The target was the TipAS antibiotic-recognition domain-containing protein of Streptococcus gallolyticus, possibly a single domain of it: MTFTAYDKSELEAFQREAKERWGTTEAYQAFEKNPQTDFSVITEEMAAIMKAFAKLKEFSFSDGKVQKQVETLQSYISEHFYPCDMEILSDLGQMYIADNRFIAFIDKTAGQGTASFVSSAIAEYVKNNE

The starting binder was a nanobody (VHH): QVQLQESGGGLVQAGGSLRLSCTYSGQTARIGNMGWFRQAPGKERETVATIYPLLILIQYADAVKGRFTISRDNAKDTVYLEMNSLKPEDTAVYYCASSRGFRPTDDFANWGQGTQVTVSS

Predicted complex (target, then binder):
């Protein structure tokens, strides 16, 4: 099974949707105006979570190991940041692929295709917990 | 509630450096996005730098790129702003702020009281 979640046209469609949903927010507009964003800040724990996803890229999004890794991400966010319900988790998954700079940074950190894989794994998890 | 306290402001000569600290307390396990903002007399408050840790993203205002560095030390519940190559135009009250969530749509809702930075020529 291939691990690739989105082809180019699907990725572009998600990026258009992200802009439509969040493009008027001050945070998103500030992000878009500074395309040379410095991606030097990532916690060791978040990097480890992304690398763990990367090791699972050969599995289906619905595989129990992949779904458990999404649960691990959700638990990390809930413990350290904010109670991460399904809406927040879904938004996060979409934000990881909302901009090619996010994709490039995540993939540089954890391996090519990781951002798309994480986004697809989250989408499957949210669907299965409806 | 999250409470924020800035420190490290002061008077410095142009070309100099300062490091601002923002210590947060209260429900700190729930802090998401963090930012530094500034307001000079007679001007609107403007963004200086923001950290979106779950997006693995830092944003800087164009005026401070290459000179300022924002960082976060969760072990000390502190966000820093390292300011180098300071200019008189950087003179302002600097505020630390946080959101209650991590989404880019979560507005900065918690604000410190500010610390004065004065850069003399």
């Amino acid at each position: 099974m291939t691990f690739t979640a989105y082809d180019k046209s699907e990725l572009e469609a998600f990026q258009r949707e992200a802009k439509e949903r969040w493009g008027t927010t001050e945070a998103y507009q500030a992000f878009e105006k500074n395309p040379q964003t410095d991606f030097s800040v990532i916690t060791e724990e978040m990097a480890a979570i992304m690398k763990a996803f990367a090791k699972l890229k050969e599995f289906s999004f619905s595989d129990g190991k992949v779904q458990k890794q999404v649960e691990t991400l959700q638990s990390y966010i809930s413990e350290h940041f904010y109670p991460c319900d399904m809406e927040i988790l879904s938004d996060l998954g979409q934000m990881y692929i909302a901009d090619n700079r996010f994709i490039a940074f995540i993939d540089k950190t954890a391996g090519q295709g990781t951002a798309s894989f994480v986004s697809s794994a989250i989408a499957e998890y949210v669907k299965n917990n409806e | 509630q999250v409470q924020l306290q800035e420190s490290g402001g002061g008077l410095v000569q142009a070309g100099g450096s300062l490091r601002l600290s923002c210590t947060y307390s209260g429900q700190t396990a729930r802090i998401g996005n963090m930012g530094w903002f500034r307001q000079a007399p007679g001007k609107e408050r403007e963004t200086v730098a923001t950290i979106y840790p779950l997006l693995i993203l830092i944003q800087y205002a164009d005026a401070v790129k290459g000179r300022f560095t924002i960082s976060r030390d969760n072990a000390k519940d502190t966000v820093y702003l390292e300011m180098n190559s300071l200019k008189p135009e950087d003179t302002a009250v600097y505020y630390c702020a946080s959101s209650r969530g991590f989404r880019p749509t979560d507005d900065f809702a918690n604000w410190g009281q500010g610390t004065q930075v004065t850069v003399s020529s």

The site was largely helical and rich in aromatic and aliphatic side chains, including target M46, I77, F81, L92, M95, Y96 and F105, with Y82 and P83 in a loop. It also held charged residues such as target E17, R21, E26 and D91. Residue numbers run sequentially along each chain and follow no antibody scheme. All structures here were computed, and every effect on binding came from a calculated interface score rather than an experiment.

## Step 1: F102L+R103S

With F102L+R103S in CDR3, the modelled interface deteriorated, and the starting design remained the current lead. The pair removed an aromatic ring and a positive charge, but neither design could be placed reliably on the target, so no contacts explained the difference.

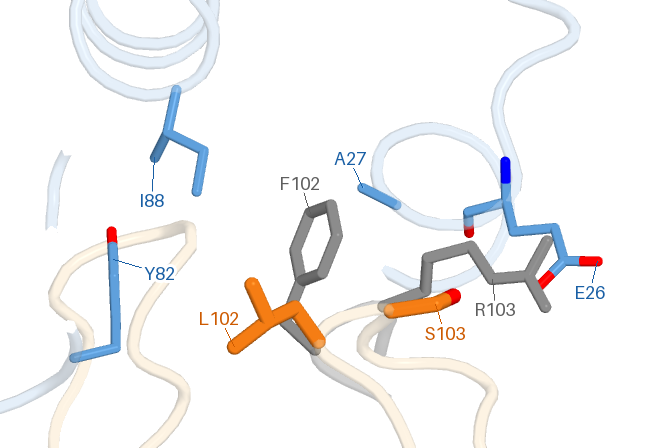
F102L+R103S near target E26, A27, Y82 and I88, with the old binder laid onto the new pose, old side chains in gray, new ones in orange and target residues in blue. The close-ups each come from a single predicted structure, whose polar contacts are dashed; some don't hold up in repeat predictions, and the text doesn't count them.

## Step 2: R30K+I31P

The CDR1 pair R30K+I31P was superior by the score and became the current lead. A defined pose emerged, in which binder K30 made a backbone-to-backbone hydrogen bond with target F81 and binder P31 grazed the same residue. That bond needs no particular side chain, so the gain may have come from loop shape, which proline restricts. Neither replacement was tested alone.

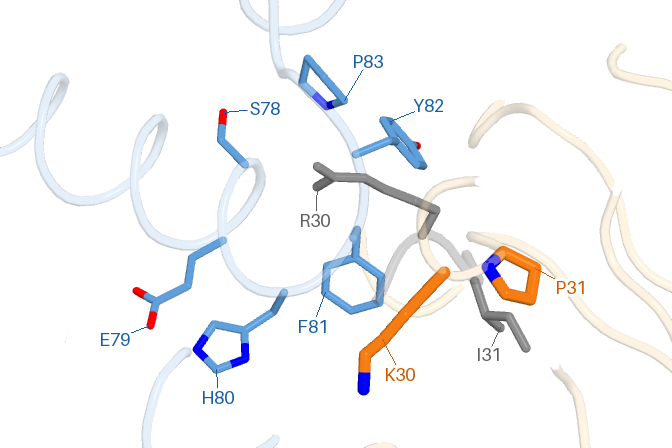
R30K+I31P beside the target stretch from S78 to P83.

## Step 3: L54H+I58L

L54H+I58L in CDR2 was computed to be strongly unfavorable and was dropped. Binder L54 had packed against target I77 and F81 while its backbone hydrogen-bonded to target Y96, and binder I58 had rested on target S40. The variant had no reliable pose. A polar histidine plausibly suited that hydrophobic patch poorly, although the altered branching at position 58 may also have mattered.

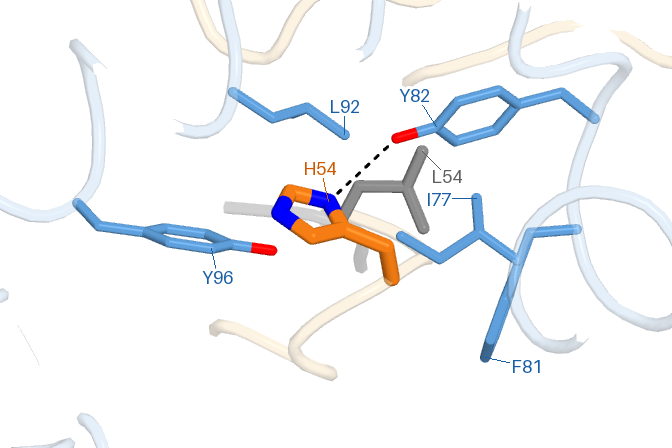
L54H among target I77, F81, Y82, L92 and Y96.

## Step 4: G32D+P53N

G32D+P53N, spanning CDR1 and CDR2, was far inferior to the current lead by the score. Binder G32 had lain at the edge of target F81 and Y82, and binder P53 against target F81; afterwards the binder's placement was uncertain. A carboxylate and an amide are costly to strip of water beside aromatic rings, and exchanging glycine and proline could also have reshaped both loops.

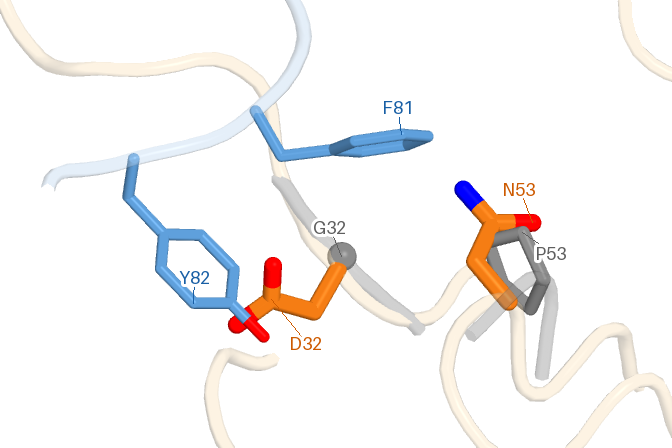
G32D+P53N near target F81 and Y82, with the variant laid onto the earlier pose.

## Step 5: I58K+R100L

The modelled interface deteriorated with I58K+R100L, in CDR2 and CDR3, and the pair was not kept. Binder I58 had contacted target S40, and binder R100 had only brushed target Y82. One position gained a charge and the other lost one, but without a dependable pose for the variant, the cause stayed unresolved.

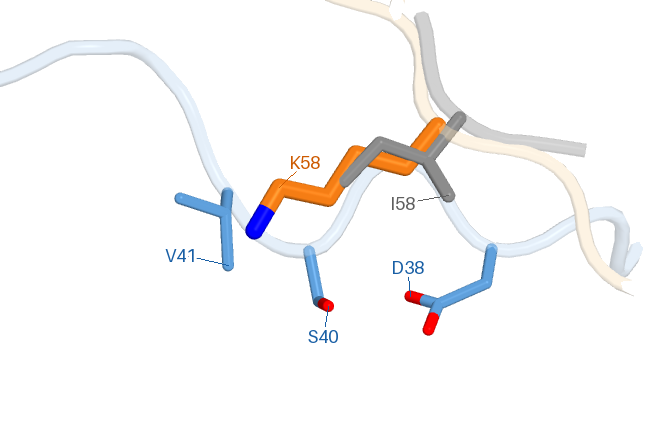
I58K beside target D38, S40 and V41.

## Step 6: A29F

A29F in CDR1 improved the modelled interface and was carried forward. Alanine had reached only target Y82, whereas phenylalanine covered both Y82 and P83. Aromatic rings pack well against tyrosine and proline, so the added nonpolar contact probably explained the gain. Binder framework residue N74 also acquired a hydrogen bond to the backbone of target H80.

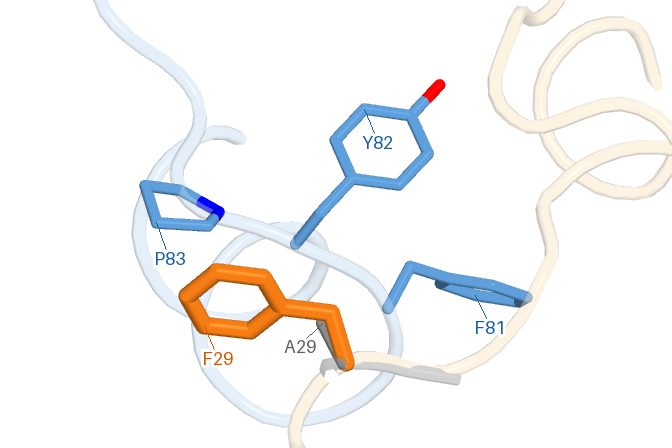
A29F beside target F81, Y82 and P83.

## Step 7: I51V

The CDR2 replacement I51V was computed to be highly unfavorable, leaving the current lead in place. Isoleucine had made no consistent target contact. Valine met target V41, but the pose shifted and the bond from binder N74 to target H80 disappeared. The longer side chain may have supported CDR2 from within the nanobody, which would explain why losing one carbon cost so much.

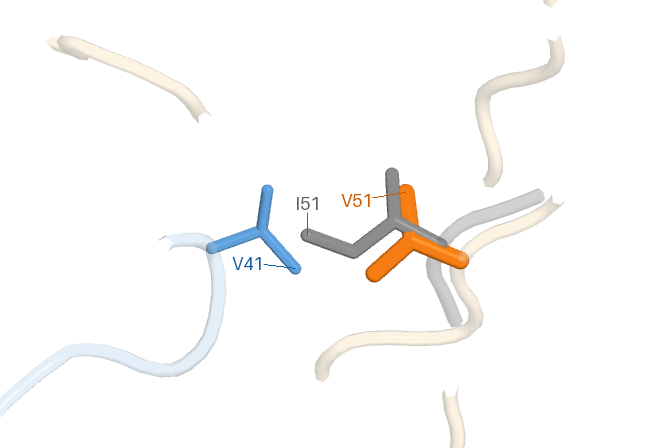
I51V near target V41, with the old binder laid onto the new pose.

## Step 8: L55S

With L55S in CDR2, the modelled interface deteriorated sharply, so leucine stayed. It had nestled among target M95, Y96 and F102, while the serine variant found no convincing pose. A small hydroxyl side chain presumably could not replace the nonpolar surface that leucine buried there.

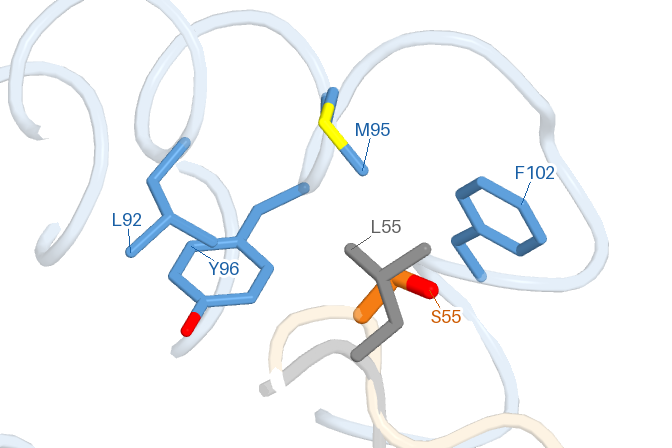
L55S among target L92, M95, Y96 and F102.

## Step 9: F29R+I56V

F29R+I56V, in CDR1 and CDR2, proved far inferior by the score and was discarded. Binder F29 had covered target Y82 and P83, and binder I56 had sat among target I42, M46, M50 and F105. The variant could not be positioned with confidence. Adding charge at one hydrophobic contact or trimming the other could each have been responsible.

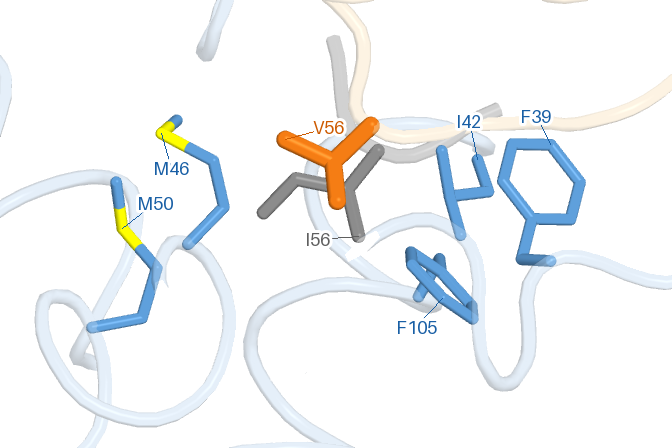
I56V among target F39, I42, M46, M50 and F105, with the variant laid onto the earlier pose.

## Step 10: G32T+L54F

G32T+L54F, in CDR1 and CDR2, was computed to be favorable and became the current lead. Where glycine had made only glancing contact, binder T32 hydrogen-bonded to target Y82. Binder F54 kept leucine's contacts with target I77, F81 and Y96 and added M46 and L92, suggesting that this hydrophobic pocket had room for a ring.

The pose shifted: binder I56 gained target A47, I106 and T109 but left F105, and binder N74 lost its bond to target H80. The benefit could not be assigned to either replacement alone.

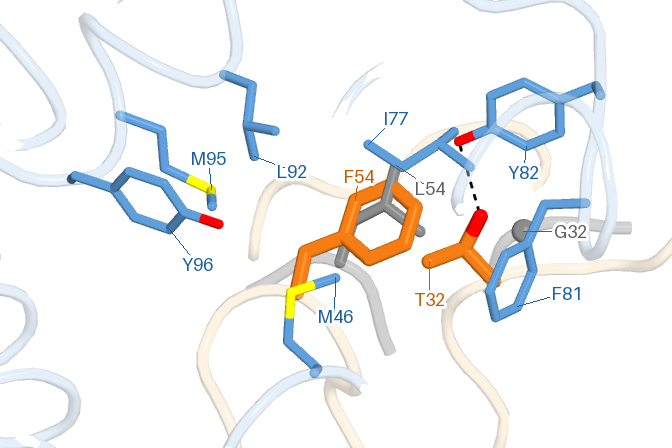
G32T+L54F with target M46, I77, F81, Y82, L92, M95 and Y96.

## Step 11: P31M

P31M in CDR1 made the modelled interface deteriorate greatly and was rejected. Proline had scarcely touched target F81, whereas methionine lay against target W22 in a different pose altogether. Proline's value therefore seemed to lie in shaping the loop, a role that a flexible side chain with a new contact did not fill.

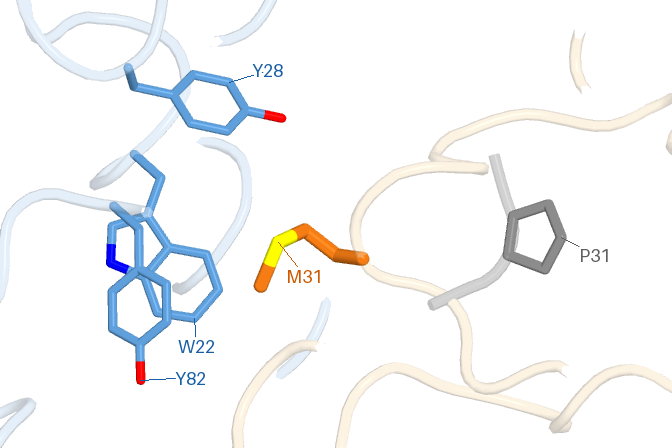
P31M with target W22, Y28 and Y82, with the old binder laid onto the new pose.

## Step 12: T32V

T32V in CDR1 was superior by the score and joined the current lead. Swapping a hydroxyl for a methyl gave up the hydrogen bond to target Y82 in exchange for packing on both F81 and Y82. The two side chains are nearly the same size, so these rings apparently favored a nonpolar neighbor.

Elsewhere, binder Q27 gained target E10 and F14, and binder F29 gained target Y6. Binder R103 and T105 lost target W22, and T105 also left target Y28.

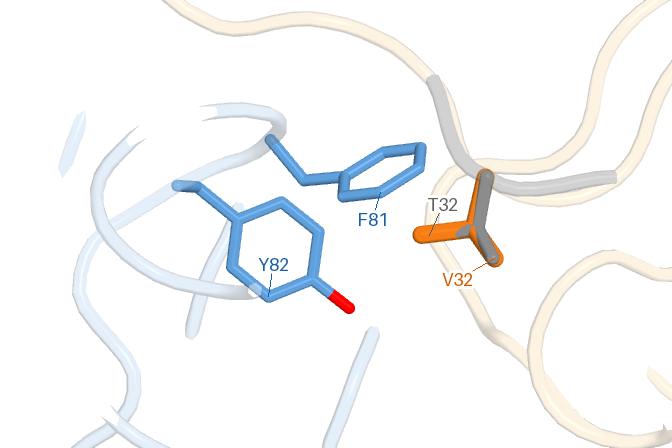
T32V beside target F81 and Y82, with the old binder laid onto the new pose.

## Step 13: G101K

The CDR3 replacement G101K was computed to be very unfavorable, and glycine was retained. It had skimmed target E17 and A18. Lysine formed no salt bridge with that glutamate and merely brushed target Y82. The pose moved, separating binder Q27 from target E10 and F14, and binder F29 from target Y6. The loop may have needed glycine's small size or backbone freedom.

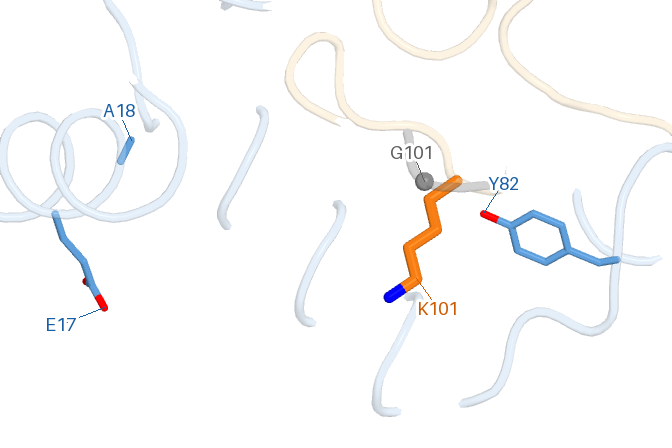
G101K near target E17, A18 and Y82.

## Step 14: F29Y+L57F

F29Y+L57F, in CDR1 and CDR2, was inferior by the score and was set aside. By now binder F29 touched target F3, Y6, L11, F14, Y82 and P83, of which tyrosine kept only Y82 and P83. At binder position 57, phenylalanine retained target F31 and F105 but lost T37.

The shifted pose also cost binder Q27 its packing and binder R45 its salt bridge to target E26. A hydroxyl may have been unwelcome in the nonpolar cluster, though the extra bulk at position 57 could equally have moved the binder.

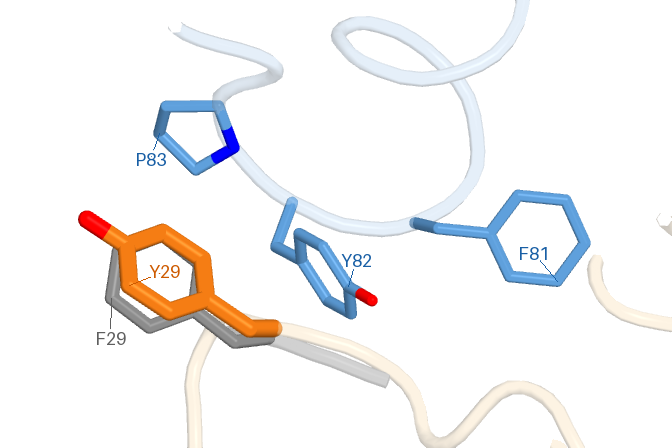
F29Y near target F81, Y82 and P83, with the old binder laid onto the new pose.

## Step 15: V32P

The modelled interface deteriorated severely with V32P in CDR1, so the current lead stood. Valine had leaned on target F81 and Y82, whereas proline left no trustworthy pose. Being small and nonpolar was evidently insufficient: proline lacks a backbone NH and, directly after binder P31, may have distorted the loop.

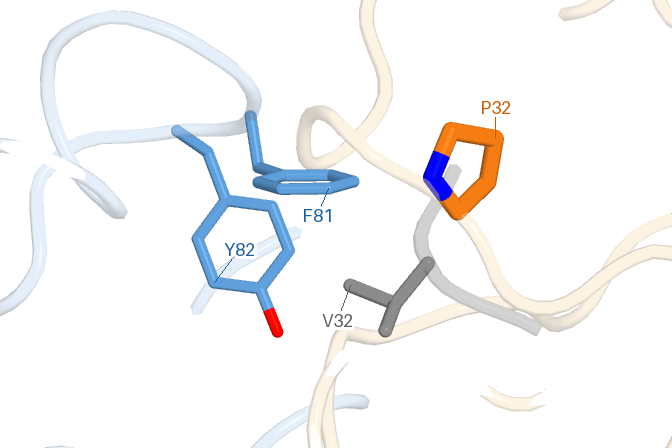
V32P beside target F81 and Y82, with the variant laid onto the earlier pose.

## Step 16: L55A

By the score, L55A in CDR2 was far inferior, and it was not adopted. Leucine had packed against target M95, Y96, F102 and F105, while alanine only just reached M95, F105 and I106. Binder Q27 also lost target E10 and F14, and binder F29 lost target F14. Together with L55S, this suggested that the position needed hydrophobic bulk, since shortening it hurt with or without a hydroxyl.

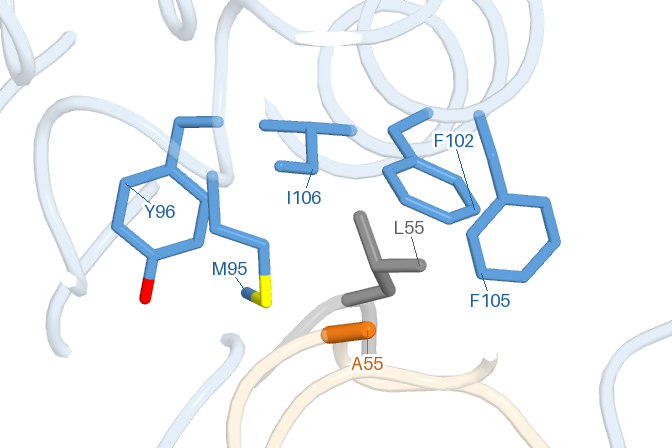
L55A among target M95, Y96, F102, F105 and I106.

## Step 17: R103S

R103S in CDR3, this time alone, was computed to be unfavorable, and arginine remained. It had formed a salt bridge with target D91 and packed against target R21 and M95, whereas serine kept only a faint contact with M95. The pose shifted, and binder Q27 and F29 lost contacts. The salt bridge and long side chain apparently outweighed any repulsion from target R21.

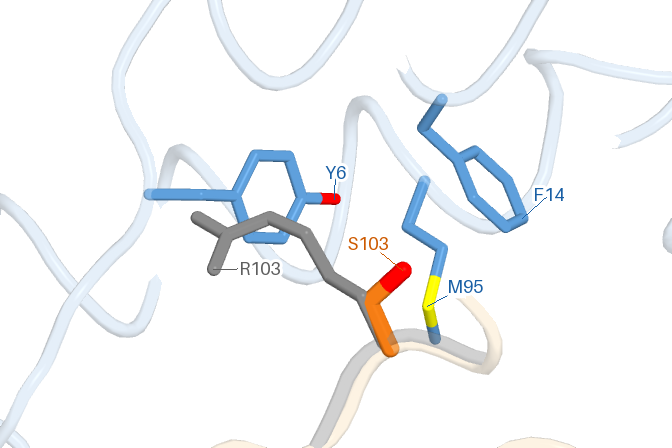
R103S with target Y6, F14 and M95, with the old binder laid onto the new pose.

## The final design and the target's preferences

The best design came from step 12 and differed from the start by A29F+R30K+I31P+G32V+L54F. It was far superior to the start by the score, and its interface was predicted with confidence.

Its sequence was: QVQLQESGGGLVQAGGSLRLSCTYSGQTFKPVNMGWFRQAPGKERETVATIYPFLILIQYADAVKGRFTISRDNAKDTVYLEMNSLKPEDTAVYYCASSRGFRPTDDFANWGQGTQVTVSS

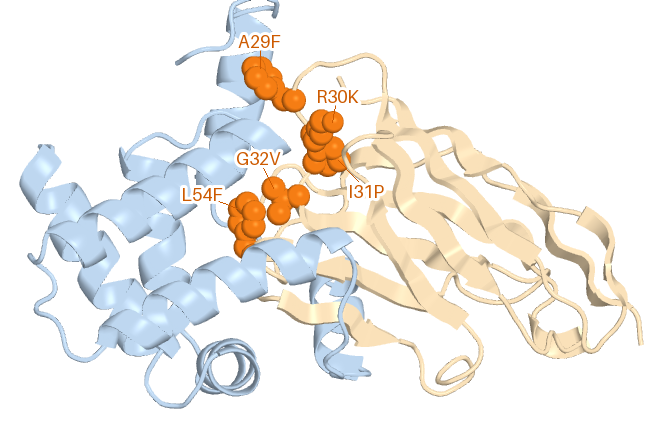
The final complex, with the target in pale blue, the binder in pale orange and side chains that differ from the start as orange spheres.

The predictions favored a hydrophobic CDR2, with binder F54 against target M46, I77, F81 and L92, a full-sized L55 against target M95 and its aromatic neighbors, and I56 against target M46, M50 and I106. In CDR1 they favored phenylalanine at 29, proline at 31 and a compact, nonpolar valine at 32, gathered around target F81, Y82 and P83, with the backbone of binder K30 bonded to target F81. Salt bridges complemented this packing: binder R103 with target D91, binder R100 with target E17, and binder R45 with target E26. Of those arginines, only R103 was tested alone.

The predictions disfavored shrinking binder I51, L55 or R103, placing methionine at 31 or proline at 32, and enlarging G101 to lysine. Polar or charged side chains at binder positions 29, 53 and 54 also looked worth avoiding, although that evidence came only from paired replacements.